This site on acylneuraminate cytidylyltransferase, from an Alphaproteobacteria bacterium, poses a mixed chemical problem: a binder must satisfy backbone hydrogen bonds along the target's strands while accommodating both hydrophobic and charged side chains. All structures and binding effects described here are computed, not measured.

Target sequence: MTSTRLPGKILKQVCGRTLLDYHVSRLLRSRTIDRLVIATTENQTDDPVQEYCTTRDIACVRGSEGDVLARFHQAVMEYPADIVVRVTSDCPVIDPHLLDQLVGYFISHREQYDYVSLPPGNFPRGLDVEVFSGEALEEAFIHGHKPHEREHVTPYIYREENRSRCGVLPSQERSGHHRWCVDEPADFELLTNILTAFQGRDDFSWRECLALFDENPDWFDINHMVHQKKT

Starting 77-residue minibinder: MEKEFIFDSQEALELFLVFLLRKGYKVVVFVFPDDEGPLGPRAPKSFDYPFHYTINNGNFKIIVKKLKDGKYKVIVR

Structure prediction before any mutation:
Amino acid sequence: MTSTRLPGKILKQVCGRTLLDYHVSRLLRSRTIDRLVIATTENQTDDPVQEYCTTRDIACVRGSEGDVLARFHQAVMEYPADIVVRVTSDCPVIDPHLLDQLVGYFISHREQYDYVSLPPGNFPRGLDVEVFSGEALEEAFIHGHKPHEREHVTPYIYREENRSRCGVLPSQERSGHHRWCVDEPADFELLTNILTAFQGRDDFSWRECLALFDENPDWFDINHMVHQKKT
Amino acid sequence: MEKEFIFDSQEALELFLVFLLRKGYKVVVFVFPDDEGPLGPRAPKSFDYPFHYTINNGNFKIIVKKLKDGKYKVIVR
């Protein structure tokens, strides 16, 4: 009961660029990451993702479709990391400066936390980033046996027994009612408006995105009825 | 000898702390084209995030404070 997503959604284009290209190009503006790795499936439908990586000279790992945690672990074994940043490509307006802030927060609290994320309800959906230690990923791979822990990677890390070692970036933002991720046709319509307003640029901030809604308040209604999928 | 630094934004603060504390950590971002966004601890409805904390890095002590004017002070001892 989960598959009303747009097929091939990340390869859809706005201003001559794929949503994946916006996502990747924005992440590459980060001042804290050493490498970007795309971890995709062995399914033939993902062959265009591997071709994109080849064209852009981006590291690409292909693994299990159903056991996402195993694919993640495989990717980290091939591209070792002390600090792991997890994102998903349904976020074409992912913000590299928020990512940098979260990485800095994790590093400064490394002794306290295994995992940090953006605070619930403070930021638009579509800016989500998770940062955790390579050790925490290894523990999840070894001990996370529940189906949702394998499918979603990080639930073992932030399980109830480990919550004291999980933090969130401090924030006063009140923008969590916005939805900028792309799952449904209405989402793509909204993101087309946003990306077209920037004329295919990728150097804008999430605050500049937010400001577009002051000038175009009816844009909120485009995907307002799209509900976040249930766990 | 104690030194103080003032930053105008949380981004500047966190980048300074990365510079100070990184110690050669390798940071890698992994992009998952076929997966949805994180489900994270979004289930918790509230949190308490201190803007006053201390870091001990073995050689010196770092104190971070958010000031009333919205700036950030870092004290290194």

Mutations are always in the binder. Each trial is compared with the working design, the best so far.

## Trial 1

Does p.Leu39Glu make a better binder?

Result: No, the two are predicted to be on par. The loop leucine rests against target His152, whereas glutamate only grazes target Gln228, Lys229 and Lys230. The leucine contact therefore seems dispensable. The mutation is not kept.

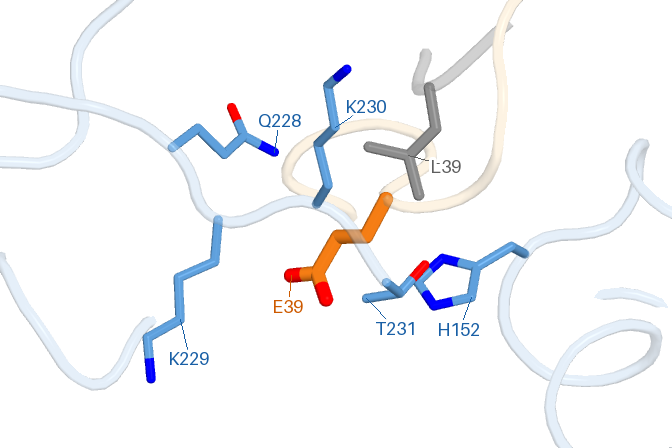
Mutation p.Leu39Glu (old side chain gray, new orange), with target His152 and Gln228 to Thr231 in blue. In every panel, a dashed line is a polar contact in that particular model; a bond that most other predictions lack is treated as absent in the text.

## Trial 2

Do p.Leu15Trp, p.Asp34Tyr and p.Tyr49Met favour binding or disfavour it?

Result: Neither, the prediction suggests. On the binder's helix, Trp15 gains packing against target Arg31, His97 and Asp100. In its loops, position 34 trades a salt bridge with target Arg71 for packing around target Ile10, and position 49 leaves target Pro170. Gains may offset losses, and nothing is kept.

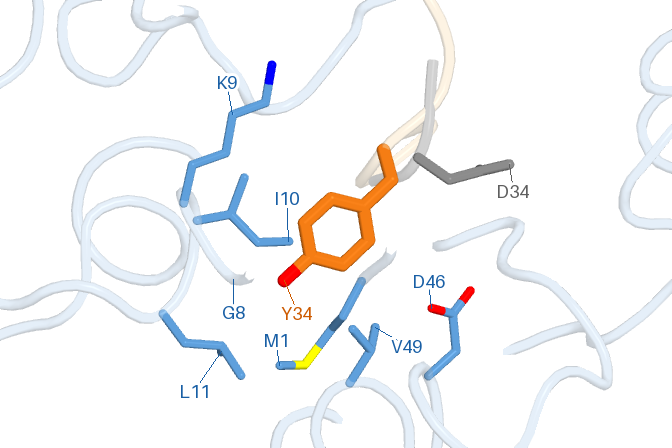
Mutation p.Asp34Tyr, with target Met1, Gly8, Lys9 and Ile10.

## Trial 3

Do p.Leu15Ile, p.Glu36Asp and p.Tyr53Ile compromise binding?

Result: Yes, predicted binding is compromised. Beforehand, binder Leu15 only skims the target, Glu36 lies near target Lys229 and Asp183, and strand residue Tyr53 meets target His109. The variant cannot be placed reliably, so contacts cannot explain the decline. It is dropped.

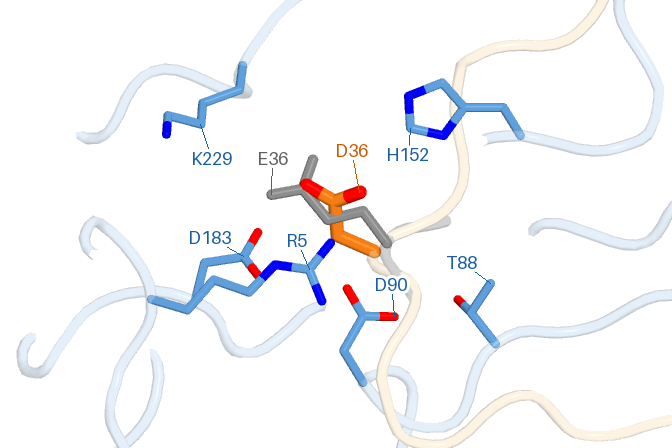
Mutation p.Glu36Asp, with target Asp90, Asp183 and Lys229.

## Trial 4

Are p.Glu14Asn, p.Tyr25His and p.Arg42Lys an upgrade?

Result: No, a predicted downgrade. Binder helix position 14 keeps target Gln101 but loses Gly104 and Tyr105. In the binder's loops, His25 hydrogen-bonds to target Asp82, and position 42 remains unengaged. Reduced helix contact may contribute, though no mutation is isolated. None is kept.

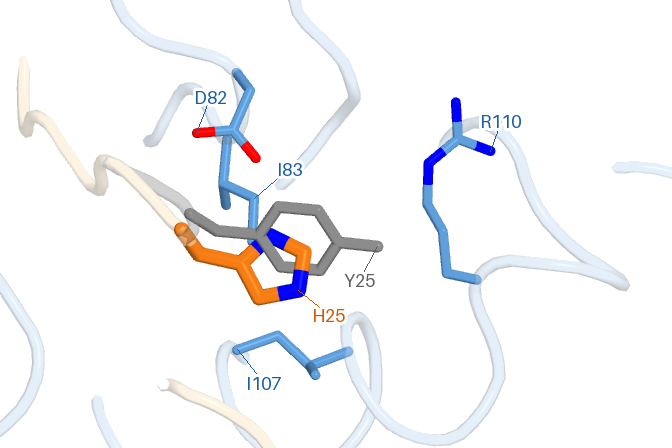
Mutation p.Tyr25His, with target Asp82, Ile83 and Ile107.

## Trial 5

What is the verdict on p.Leu15Met, p.Val29Glu and p.Glu36Leu?

Result: Highly detrimental, as modelled. Binder Val29 lies on a strand among target Ile33, Leu36, Val85 and Val87, while positions 15 and 36 are more lightly engaged. The variant has no dependable pose and is discarded. Burying a carboxylate among hydrocarbons, away from water, is a plausible cause.

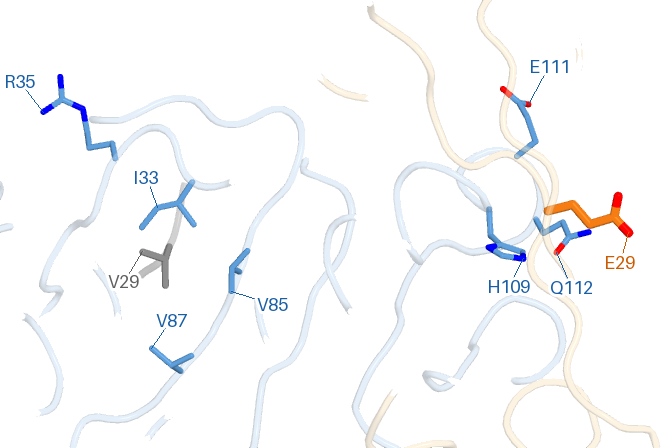
Mutation p.Val29Glu, overlaid on the earlier pose, with target Ile33, Val85 and Val87.

## Trial 6

Does p.Ser46Asp leave binding intact?

Result: Yes, and predicted binding improves. Neither side chain at this loop position contacts the target consistently. Elsewhere, binder Pro38 and Leu39 gain packing while binder Asp35 loses a salt bridge, so the contacts offer no clear explanation. The mutation joins the working design.

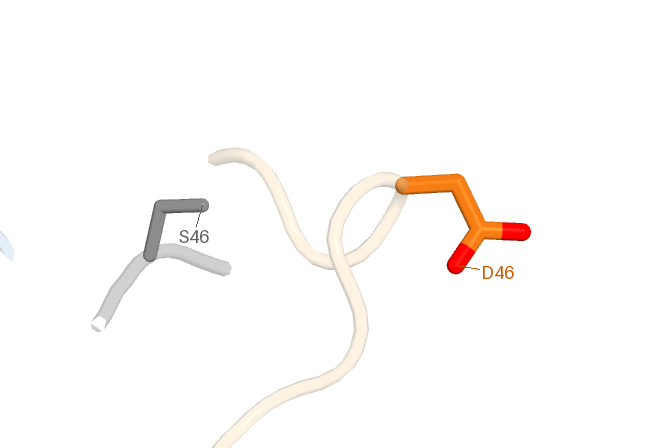
Mutation p.Ser46Asp, with no target residue near enough to draw.

## Trial 7

Do p.Lys26Leu, p.Val27Asn and p.Val28Met make a better binder?

Result: No, a far poorer one is predicted. The original strand segment pairs its backbone with target Asp34, Asp82, Ile83 and Val85, and binder Val27 nestles against target Ile33, Ile83 and Val103. Polar asparagine may suit that pocket badly, but the variant's placement is uncertain. All three are dropped.

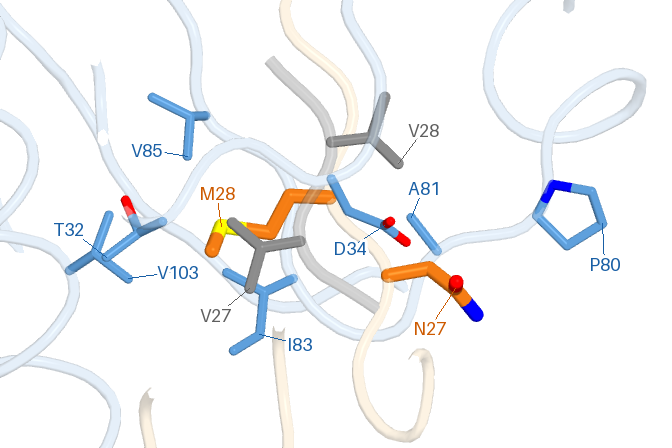
Mutations p.Val27Asn and p.Val28Met, with target Ala81, Ile83 and Val103.

## Trial 8

Do p.Phe30Arg, p.Phe32Tyr and p.Pro41Ala favour binding or disfavour it?

Result: They strongly disfavour it in the prediction. Both strand phenylalanines occupy hydrophobic space around target Phe72, and the loop proline meets target Tyr115 and Tyr158. No trustworthy pose emerges, and the set is rejected. Arginine's charge in a nonpolar pocket is the leading suspect.

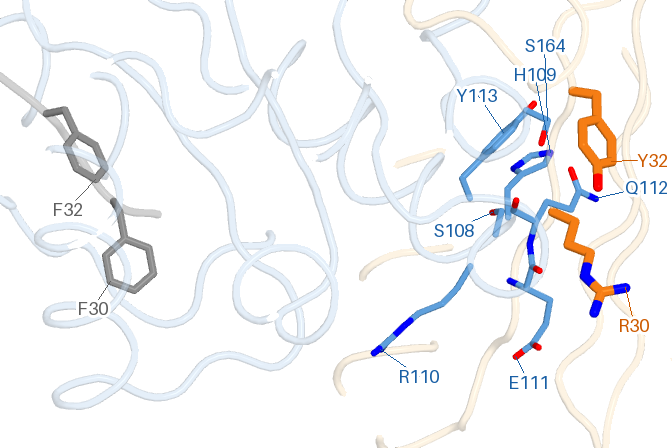
Mutations p.Phe30Arg and p.Phe32Tyr, overlaid on the earlier pose, with target Ser108 to Tyr113.

## Trial 9

Do p.Glu14Leu, p.Val27Ile and p.Leu39Glu compromise binding?

Result: They don't; they strengthen predicted binding. Binder Leu14 covers target Gln101, Gly104 and Tyr105, where the working design's glutamate reaches only Gln101. Binder Ile27 brings an extra carbon to the same hydrophobic pocket, and Glu39 replaces packing with a salt bridge to target Arg125. Any of these could help, and all three carry forward.

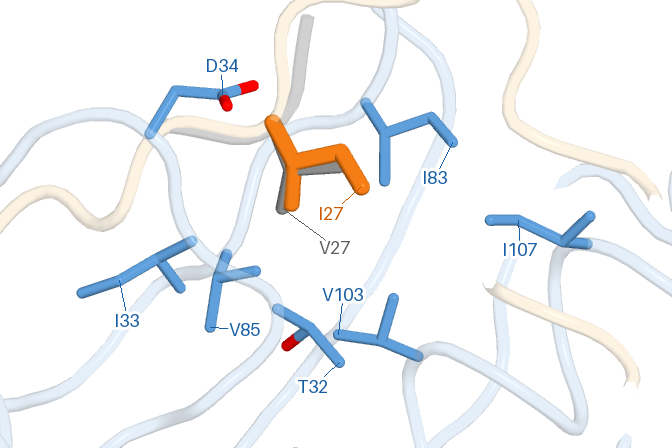
Mutation p.Val27Ile, with target Ile33, Ile83 and Val103.

## Trial 10

Are p.Tyr25Lys, p.Phe47Ser and p.Asn57Gln an upgrade?

Result: No, more of a predicted sidegrade. Like tyrosine, binder Lys25 lies against target Asp82 and Ile83. Binder loop position 47 loses target Val168 and Pro170, apparently at little cost, and strand position 57 remains unengaged. The working design stands.

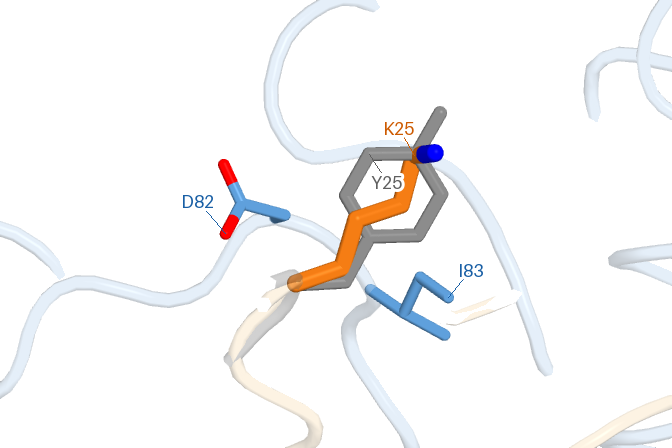
Mutation p.Tyr25Lys, with target Asp82 and Ile83.

## Trial 11

What is the verdict on p.Tyr25Leu, p.Pro41Ala and p.Arg42Ser?

Result: Neutral, as computed. Binder Leu25 exchanges target Ile83 for Ile107 and Arg110. Binder Ala41 retains target Tyr115 and Tyr158, while Ser42 takes over the contact with target Arg163. These loop positions appear adaptable, but nothing is kept.

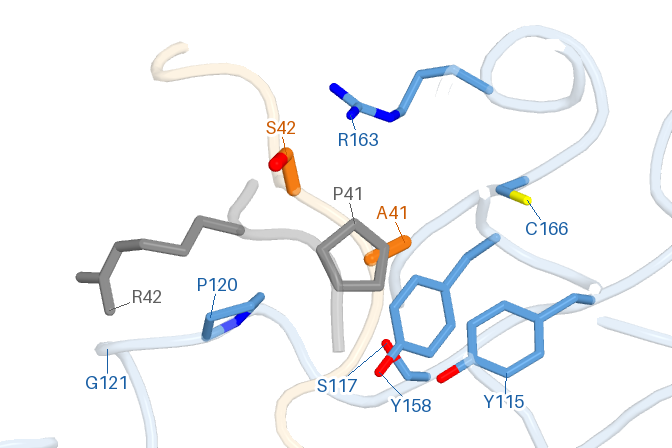
Mutations p.Pro41Ala and p.Arg42Ser, with target Tyr115, Tyr158 and Arg163.

## Trial 12

Does p.Pro44Ser leave binding intact?

Result: Yes, predicted binding is essentially untouched. Neither residue makes a lasting target contact, and proline's rigidity seems unnecessary at this point in the loop. The mutation is not adopted.

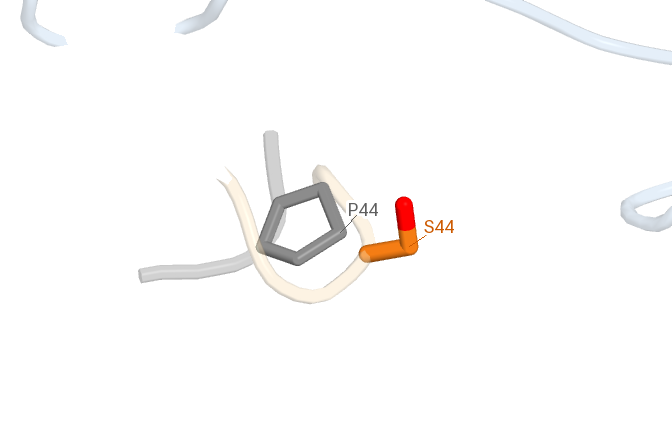
Mutation p.Pro44Ser, with no target residue within drawing range.

## Trial 13

Do p.Val29Ile, p.Pro33Asn and p.Glu36Asp make a better binder?

Result: No, the designs are modelled as about equal. Binder Ile29 preserves strand pairing and reaches target Leu27 and Leu99 while losing Val87, suggesting room for a slightly larger hydrophobe. Binder Asn33 hydrogen-bonds to target Thr40, but Asp36 faces like charges at target Asp90 and Asp183. None is kept.

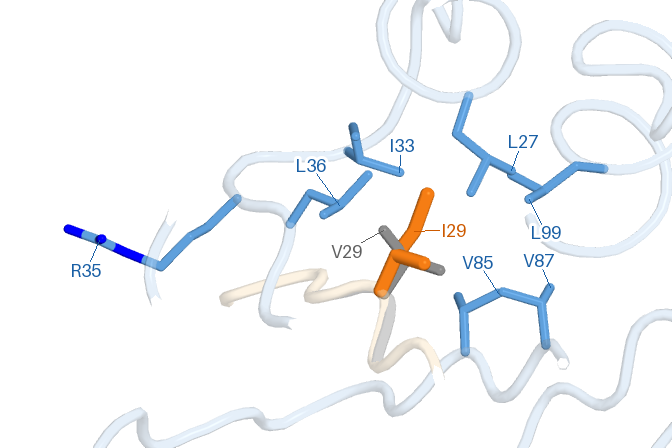
Mutation p.Val29Ile, with target Leu27, Leu36, Val85 and Leu99.

## Trial 14

Do p.Pro44Ala, p.Asp48Glu and p.Asn57Gln favour binding or disfavour it?

Result: They are predicted to favour it. Unlike proline, binder Ala44 settles against target Asn122 and Arg174, and the neighbouring Lys45 backbone gains a hydrogen bond to that asparagine. Binder Glu48 merely brushes the target, and Gln57 stays unengaged. The loop may sit more snugly, though no single mutation can be credited. All three carry forward.

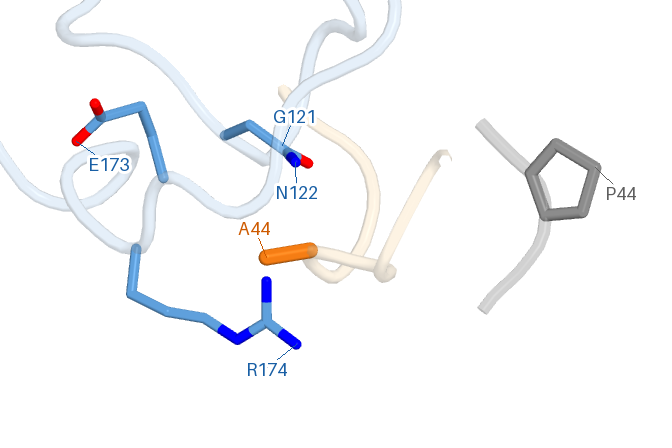
Mutation p.Pro44Ala, with target Asn122 and Arg174.

## Trial 15

Do p.Phe32Gln, p.Asp35Tyr and p.Glu48Asp compromise binding?

Result: Yes, severely, according to the prediction. Binder Gln32 keeps strand pairing and hydrogen-bonds to target Arg86, but puts a polar amide beside target Val68 and Phe72. Binder position 35 loses its salt bridge to target Arg86, and position 48 its faint contacts. Lost aromatic packing and charge pairing may both matter. The set is dropped.

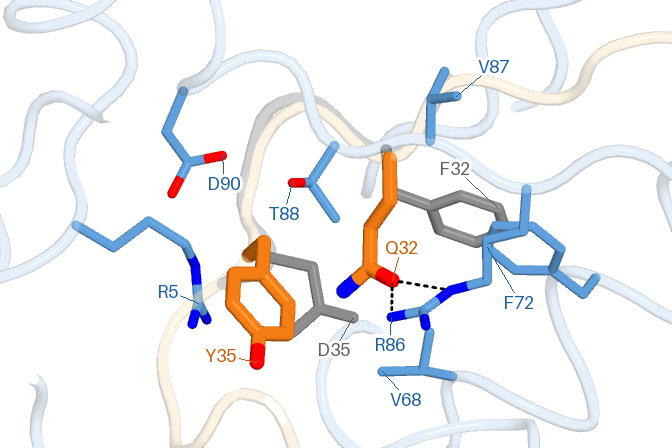
Mutations p.Phe32Gln and p.Asp35Tyr, with target Val68, Phe72 and Arg86.

## Trial 16

Are p.Leu21Ile, p.Ile27Leu and p.Glu36Asp an upgrade?

Result: No, a large predicted downgrade. Binder helix position 21 and strand position 27 retain their partners, while Asp36 gains a salt bridge to target Lys9 but approaches target Asp90. These contacts do not readily explain the drop. Possibly position 27 prefers beta-branched valine or isoleucine, which generally suit strands. Nothing is kept.

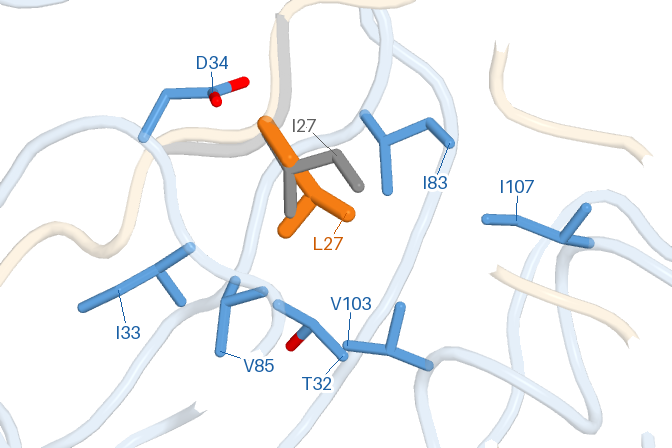
Mutation p.Ile27Leu, with target Ile33, Ile83 and Val103.

## Trial 17

What is the verdict on p.Leu14Tyr, p.Phe30Val and p.Phe47Val?

Result: Strongly detrimental to predicted binding. Binder Tyr14 keeps leucine's partners, but Val30 loses target Val37, Ala75, Val76 and Val84, and binder Val47 loses target Pro119 and Asn122. Backbone pairing survives, so an underfilled pocket at position 30 is a likely contributor. The set is rejected.

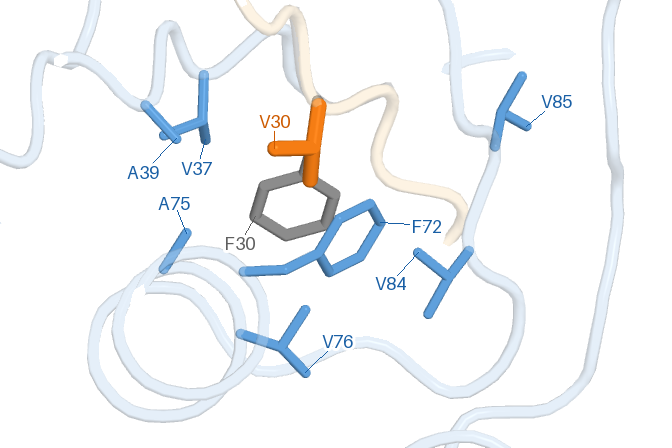
Mutation p.Phe30Val, with target Val37, Phe72, Ala75, Val76 and Val84.

## The final design

The best design comes from trial 14 and is predicted to bind far better than the start. It carries p.Glu14Leu, p.Val27Ile, p.Leu39Glu, p.Pro44Ala, p.Ser46Asp, p.Asp48Glu and p.Asn57Gln.

Final sequence: MEKEFIFDSQEALLLFLVFLLRKGYKIVVFVFPDDEGPEGPRAAKDFEYPFHYTINQGNFKIIVKKLKDGKYKVIVR

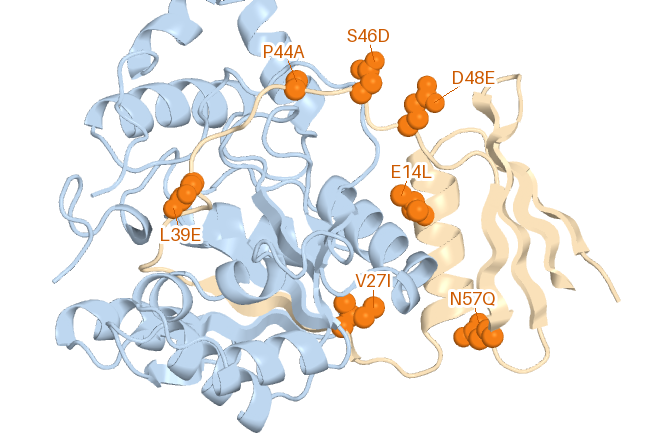
The final complex, with the target pale blue, the binder pale orange and mutated side chains as orange spheres.

## What this target wants

The predictions favour a binder strand, positions 26 to 32, paired with target backbone on both edges and bearing hydrophobic side chains: isoleucine or valine at 27 and 29, and phenylalanine at 30 and 32. Around it, the favoured binder sets Leu14 against a target helix, Ala44 against a target loop, and Asp35 and Asp46 opposite target Arg86 and Arg174, respectively. Binder positions 25, 41 and 42 appear more forgiving.

The predictions argue against charged or polar residues at 27, 29, 30 and 32, a small side chain at 30, and possibly leucine at 27. Each warning is an inference from mutations tested in combination.